The target is a PepSY domain-containing protein from Acinetobacter, or possibly one domain of it. The binding site spans a helical stretch and a neighbouring strand, and the binder is a 114-residue nanobody.

Target sequence: MKFNIKKILTFLTLAISLAFFSNYMTNRDYKKNEKNIAQIFQQDTELHEKYGTIENYKLRKSGWYSGDSQEHTPYYYYHFYIKGNLKDGVIELKTYENQEKYAIKYIQ

Starting nanobody: QVQLQESGGGLVQAGGSLRLSCAASGSDFSDDVFGWYRQAPGKQREFVAISSATSTNYAGSVKGRFTISRDNAKNTVYLQMNSLEPEDTAVYYCNVAEDSTFYWGQGTQVTVSA

Computed backbone of the complex, before any changes:
């Protein structure tokens, strides 16, 4: 007895479509802020001292955080893999609504 | 792919001026953030100037002497360098970040003699 190949293909197609949509939405959110993030990475002195000449960076995770009892201001957060000529590493970038403030935490 | 070509470097006496050009191809020029960096012998590459669509910023050591500008019609970024000092001697690099990748030109040598 054969399984219903049409039903199996439908589930696979749905799973692939959902994965593509999720990846697309993450990239769209990043793309909205991409230029500001690029500007931060181009001019931040400590980042360049640590990694040297940056070759590329890859977004690994992003999100929105509404804050907690210690921090009332909401922020966006991004985890980047940084590839530099001196060193590679992972950072967390926080940006705020006013776009003037940001913070970099070196994870690895 | 994005390609950057610097030109305009050379030898100049202290107090003189030079204008560097960076011709860009393959970028979304009007929306991209362009920068100028420099690297003196034995030192790490350092930030000089940056131009976004809406703002510019300069390293403190060049502010008031250097001016970054762009010509969107020619896809070209410029660095006007005035009141040059021997400490400005370096290879100057144009850069752009696109698709999370930093693209660099080959560099152009600027030498300022006393």
């Amino acid at each position: 007895m054969k399984f219903n190949i049409k039903k199996i293909l439908t589930f696979l197609t749905l799973a692939i479509s959902l994965a593509f949509f999720s990846n697309y939405m993450t990239n769209r959110d990043y793309k909205k802020n991409e230029k500001n993030i690029a500007q931060i990475f181009q001019q931040d002195t400590e980042l360049h001292e640590k990694y040297g000449t940056i070759e590329n960076y890859k977004l690994r995770k992003s999100g929105w955080y509404s804050g907690d009892s210690q921090e009332h201001t909401p922020y966006y957060y991004y985890h980047f893999y940084i590839k530099g000529n001196l060193k590679d590493g992972v950072i967390e970038l926080k940006t705020y609504e006013n776009q003037e403030k940001y913070a970099i935490k070196y994870i690895q | 792919q994005v390609q950057l070509q610097e030109s305009g470097g050379g030898l100049v006496q202290a107090g003189g001026s030079l204008r560097l050009s960076c011709a860009a191809s393959g970028s979304d020029f009007s929306d991209d953030v362009f920068g100028w960096y420099r690297q003196a012998p034995g030192k790490q590459r350092e930030f000089v100037a940056i131009s976004s669509a809406t703002s510019t910023n300069y390293a403190g050591s060049v502010k008031g002497r250097f001016t970054i500008s762009r010509d969107n019609a020619k896809n070209t970024v410029y660095l006007q360098m005035n009141s040059l000092e021997p400490e400005d001697t370096a290879v100057y690099y144009c850069n752009v970040a696109e698709d999370s990748t930093f693209y660099w030109g080959q560099g152009t040598q600027v030498t300022v003699s006393a």

Numbering is sequential along each chain and follows no antibody scheme. The target's helical side presents Glu34, Lys35, Ala38, Gln39, Phe41, Gln42, Gln43 and His48 to the nanobody's CDR loops and framework. Its Thr53 and Ile54 lead into the strand, Glu55 to Tyr57, which runs alongside CDR3.

Every structure and outcome here comes from computational prediction, with no assay behind it. Each candidate makes one substitution in the parent sequence, meaning the best design up to that point, and is compared with it.

## Candidate 1: position 96

Changing valine 96 to tryptophan in CDR3 ranks far worse. Val96 only grazes the target's Gln42, yet with tryptophan the complex can no longer be modelled with confidence. The valine may mainly support the base of the loop, where a large indole ring would be hard to fit.

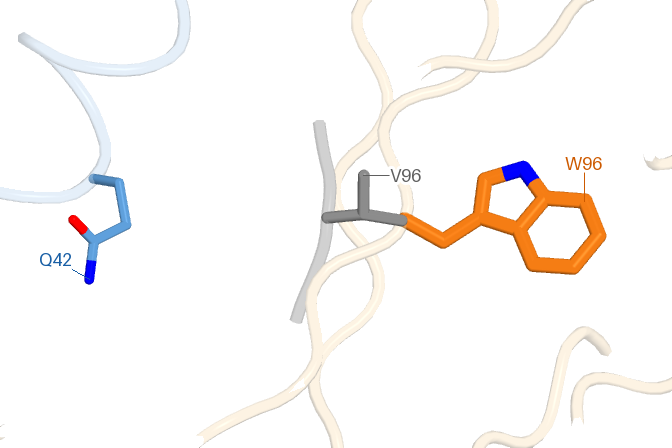
Valine 96 to tryptophan near Gln42, with the old side chain in gray, the new one in orange and target residues in blue. The close-ups each come from a single predicted structure, whose polar contacts are dashed; the text follows the consensus of the predictions, so the two can differ.

## Candidate 2: position 34

Substituting phenylalanine 34 to tyrosine in CDR1 leaves the ranking about the same. Both rings make only marginal contact with the target's Gln42, and the added hydroxyl finds no partner across the interface.

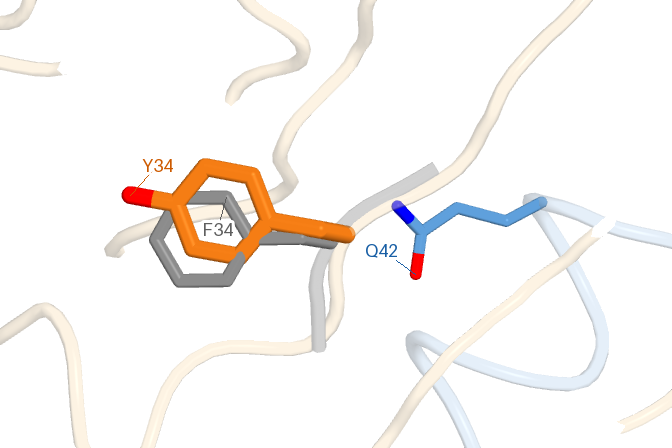
Phenylalanine 34 to tyrosine, with the target's Gln42.

## Candidate 3: position 100

Serine 100 to glycine in CDR3 is predicted to strengthen binding. The serine hydrogen bonds to the target's Tyr30, packs against its Tyr57 and pairs with the Tyr57 backbone. Glycine keeps only the backbone hydrogen bond. Nearby, the binder's Ala97 gains packing on Tyr57, while its Thr101 and Phe102 lose packing on Asn56 and Glu55, respectively.

Glycine can adopt backbone angles that other residues find costly, so it may let the loop settle more comfortably against the strand. This candidate becomes the parent sequence.

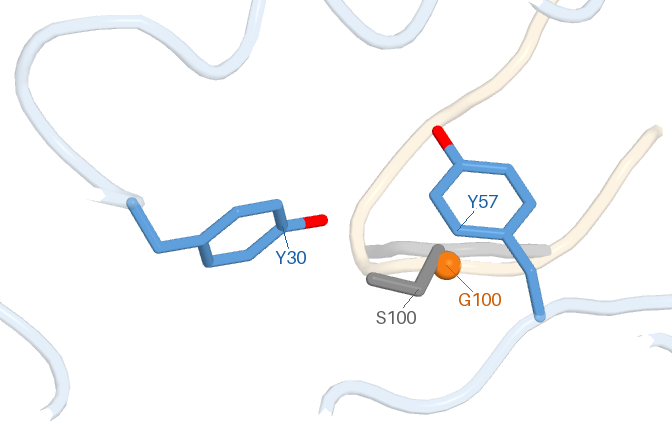
Serine 100 to glycine, with the target's Tyr30 and Tyr57.

## Candidate 4: position 35

With glycine 35 to methionine in CDR1, the design ranks far lower. Gly35 lies just within reach of the target's Gln42, and the methionine version yields no reliable binding pose. A long side chain here probably takes up space that Gln42 or the surrounding binder residues need.

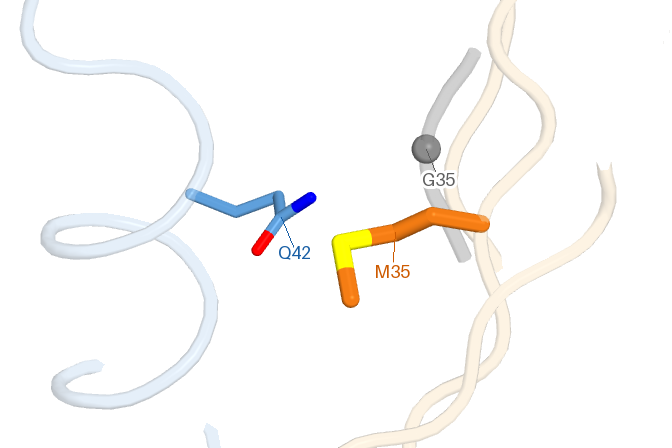
Glycine 35 to methionine, with the target's Gln42.

## Candidate 5: position 55

Serine 55 to glutamine in CDR2 makes no real difference to predicted binding. Serine brushes the target's Gln39, and the longer amide does no more than that.

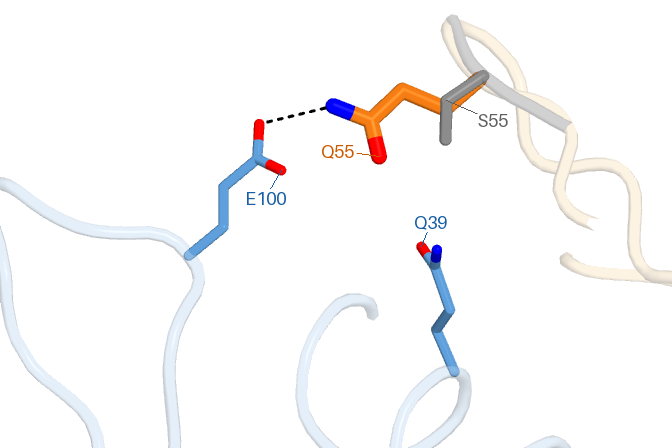
Serine 55 to glutamine, with the target's Gln39 and Glu100.

## Candidate 6: position 96

Valine 96 to glutamine is predicted to weaken binding. Either residue makes only glancing contact with the target's Gln42, but the neighbours shift. The binder's Ala97 trades packing on Tyr57 for packing on Gln42, and its Asn57 loses a hydrogen bond to the target's Gln43. Together with the tryptophan result, this suggests that a compact, hydrophobic valine helps hold CDR3 in position.

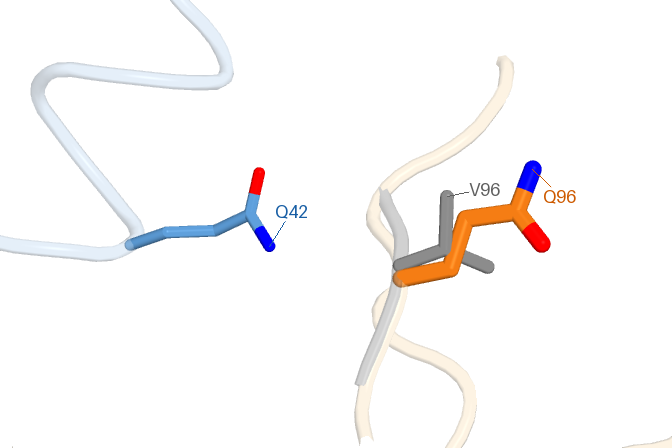
Valine 96 to glutamine, with the target's Gln42.

## Candidate 7: position 97

Alanine 97 to valine in CDR3 brings a large predicted gain. Alanine packs only on the target's Tyr57, whereas valine also reaches Ala38 and Gln42. The binder's Phe102 regains its packing on Glu55 as well. The extra methyl groups appear to fill a space between the target's helix and strand, burying nonpolar surface on both. Val97 joins Gly100 in the parent sequence.

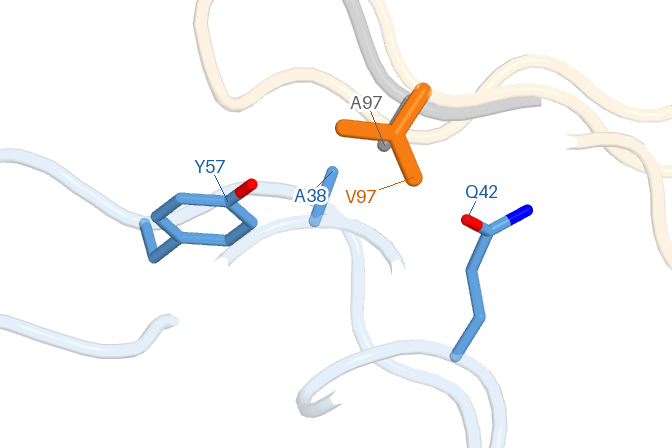
Alanine 97 to valine, with the target's Ala38, Gln42 and Tyr57.

## Candidate 8: position 34

The candidate with phenylalanine 34 to leucine ranks level with the parent sequence. The faint contact with the target's Gln42 fades, and the binder's Ile50 stops packing on that glutamine. Since tyrosine is also tolerated, the exact side chain at position 34 seems to matter little to the interface.

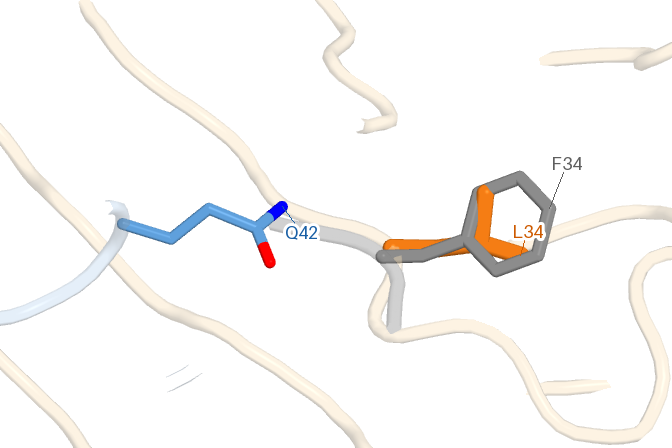
Phenylalanine 34 to leucine, with the target's Gln42.

## Candidate 9: position 100

Glycine 100 to isoleucine gives a large predicted loss. Isoleucine keeps the backbone hydrogen bond to the target's Tyr57 and adds packing against it, while the binder's Trp104 gains a hydrogen bond to the backbone of Ile54.

These contacts do not explain the drop. Glycine outranks both serine and isoleucine here, so backbone freedom may count for more than packing, and a β-branched residue is especially restrictive.

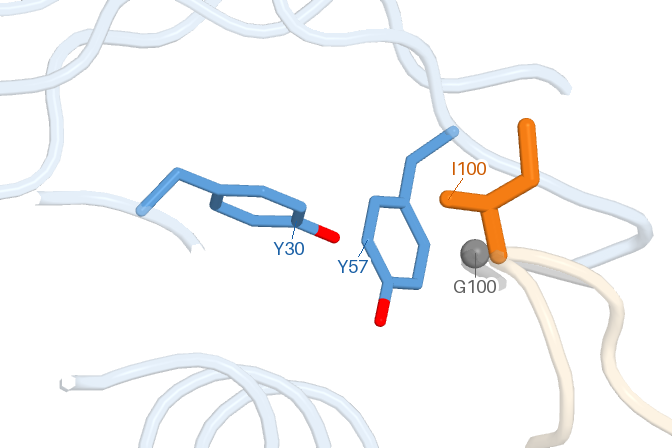
Glycine 100 to isoleucine, with the target's Tyr30 and Tyr57.

## Candidate 10: position 55

Serine 55 to glycine leaves predicted binding essentially unchanged. Position 55 loses its light touch on the target's Gln39, and the binder's Ser52 picks up a hydrogen bond to that residue. The Ser55 side chain looks dispensable.

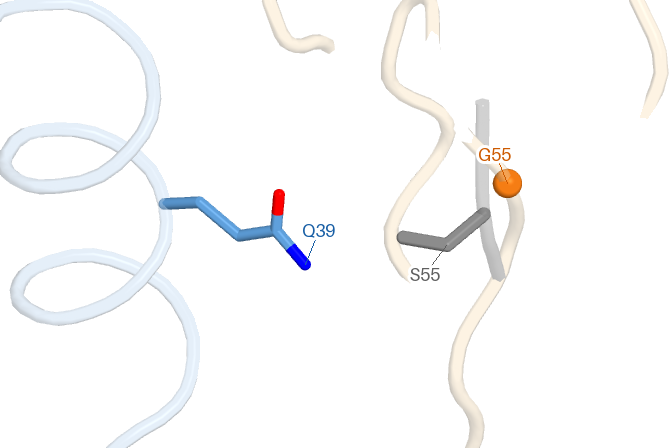
Serine 55 to glycine, with the target's Gln39.

## Candidate 11: position 55

For serine 55 to lysine, the ranking stays about where it is. Lysine extends beyond the target's Gln39 to its Gln99 and Glu100, but only skims them. No salt bridge forms with the glutamate, so the positive charge has no evident role.

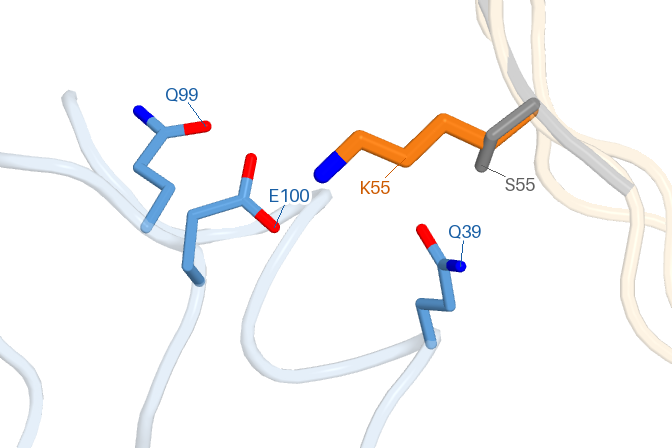
Serine 55 to lysine, with the target's Gln39, Gln99 and Glu100.

## Candidate 12: position 55

Serine 55 to valine ranks neither higher nor lower to any real degree. Valine turns the marginal contact with the target's Gln39 into proper packing. The binder's Ser52 gains a hydrogen bond to Gln39 and Trp104 gains one to the Ile54 backbone, while Ile50 loses packing on Gln42. Tolerance of such different side chains suggests that position 55 sits on the exposed rim of the interface.

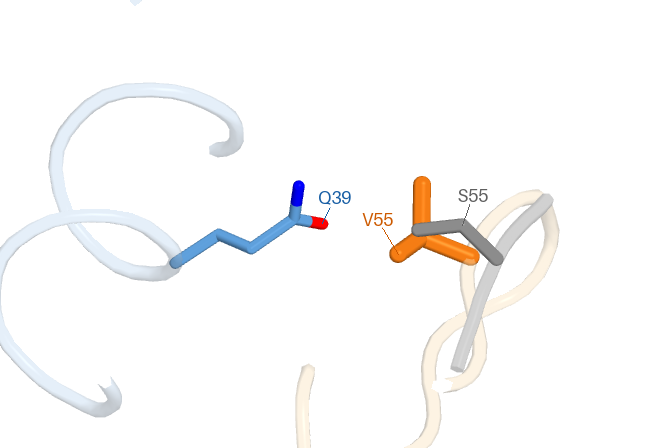
Serine 55 to valine, with the target's Gln39.

## Candidate 13: position 102

Phenylalanine 102 to arginine in CDR3 is predicted to impair binding severely. Phe102 packs against the target's Phe41, Gln42, Ile54, Glu55 and Tyr57, and its backbone pairs with that of Glu55. With arginine, no dependable pose emerges. The likely cause is that a flexible, charged side chain cannot replace an aromatic ring in this largely hydrophobic pocket.

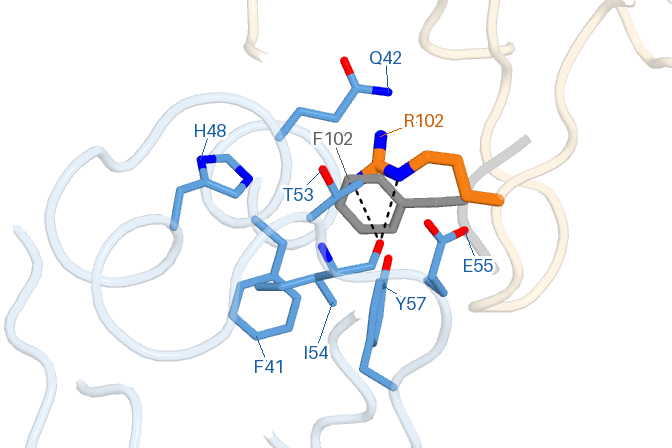
Phenylalanine 102 to arginine, with the target's Phe41, Gln42, His48, Thr53, Ile54, Glu55 and Tyr57.

## Candidate 14: position 31

Aspartate 31 to glycine in CDR1 is neutral for predicted binding. The aspartate sits near the target's Lys35 but hardly contacts it, and the same holds for glycine. With no salt bridge to lose, removing the carboxylate seems to cost little.

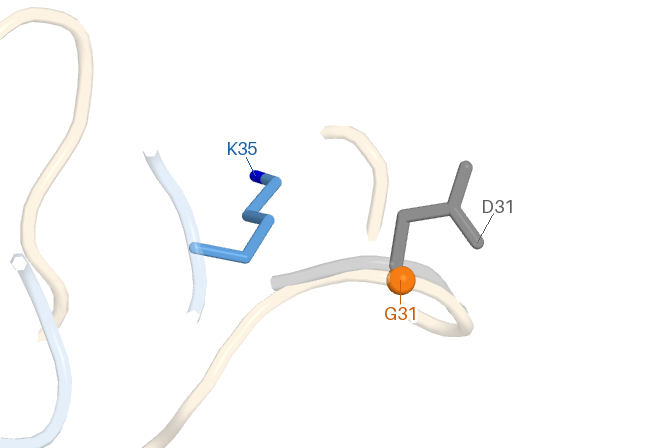
Aspartate 31 to glycine, with the target's Lys35.

## Candidate 15: position 99

Aspartate 99 to lysine in CDR3 ranks much like the parent sequence. The binder's Asp99 lies close to the target's Glu34, another negative charge. Lysine removes that pairing but makes only fleeting contact with the glutamate. Water may screen these charges enough that their sign hardly matters.

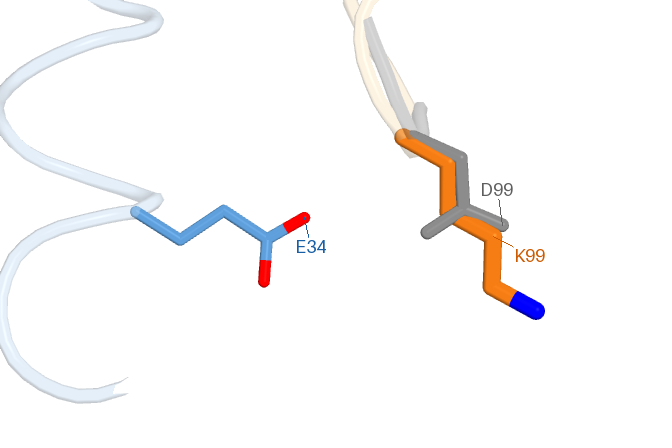
Aspartate 99 to lysine, with the target's Glu34.

## Candidate 16: position 50

Isoleucine 50 to asparagine in CDR2 is predicted to improve binding. Isoleucine packs on the target's Gln39 and Gln42. Asparagine still packs on Gln39 and adds hydrogen bonds to Gln39, Gln42 and Gln43, as well as to the Gln39 backbone. An amide both donates and accepts hydrogen bonds, which plausibly suits this glutamine cluster better than a hydrocarbon does.

The binder's CDR1 adjusts too. Val33 gives up its backbone hydrogen bond and packing with Gln42 and gains packing on Lys35 and Ala38, while Asp31 gains a backbone hydrogen bond to Lys35. The substitution is kept.

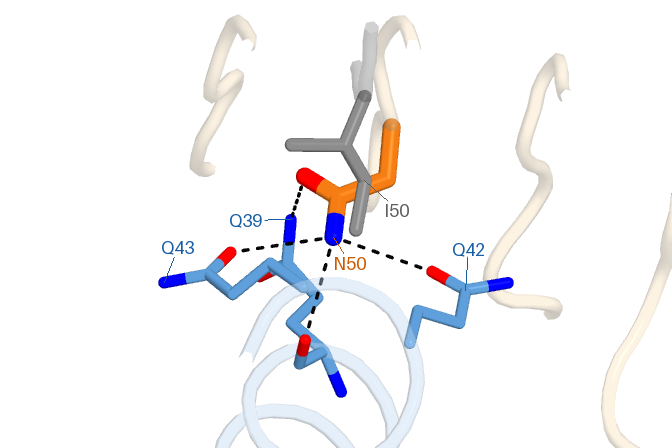
Isoleucine 50 to asparagine, with the target's Gln39, Gln42 and Gln43.

## The final design

The best design overall combines serine 100 to glycine, alanine 97 to valine and isoleucine 50 to asparagine. It ranks far better than the starting nanobody, and its interface is predicted with confidence.

Final nanobody: QVQLQESGGGLVQAGGSLRLSCAASGSDFSDDVFGWYRQAPGKQREFVANSSATSTNYAGSVKGRFTISRDNAKNTVYLQMNSLEPEDTAVYYCNVVEDGTFYWGQGTQVTVSA

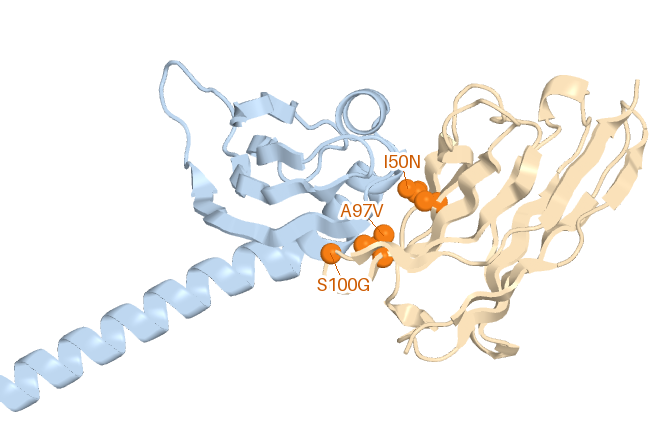
The final complex, with the target in pale blue, the binder in pale orange and the side chains that differ from the start as orange spheres.

## What this target wants

The predictions favor nonpolar side chains between the target's helix and strand. The binder's Phe102 supplies an aromatic ring against Phe41, Ile54 and Tyr57, and Val97 fits among Ala38, Gln42 and Tyr57. CDR3 also pairs its backbone with the target's Glu55 and Tyr57, with glycine preferred at binder position 100.

Facing the target's Gln39, Gln42 and Gln43, they favor hydrogen-bonding side chains. Asn50 is the tested example, accompanied in the final model by Ser52, Asn57 and Asn95. The framework residues Tyr37, Phe47 and Trp104 add packing, though none is varied here.

The predictions argue against arginine at binder position 102, bulk at 35 or 100, and tryptophan or glutamine in place of Val96. Positions 31, 34, 55 and 99 tolerate the substitutions tried but gain nothing from them.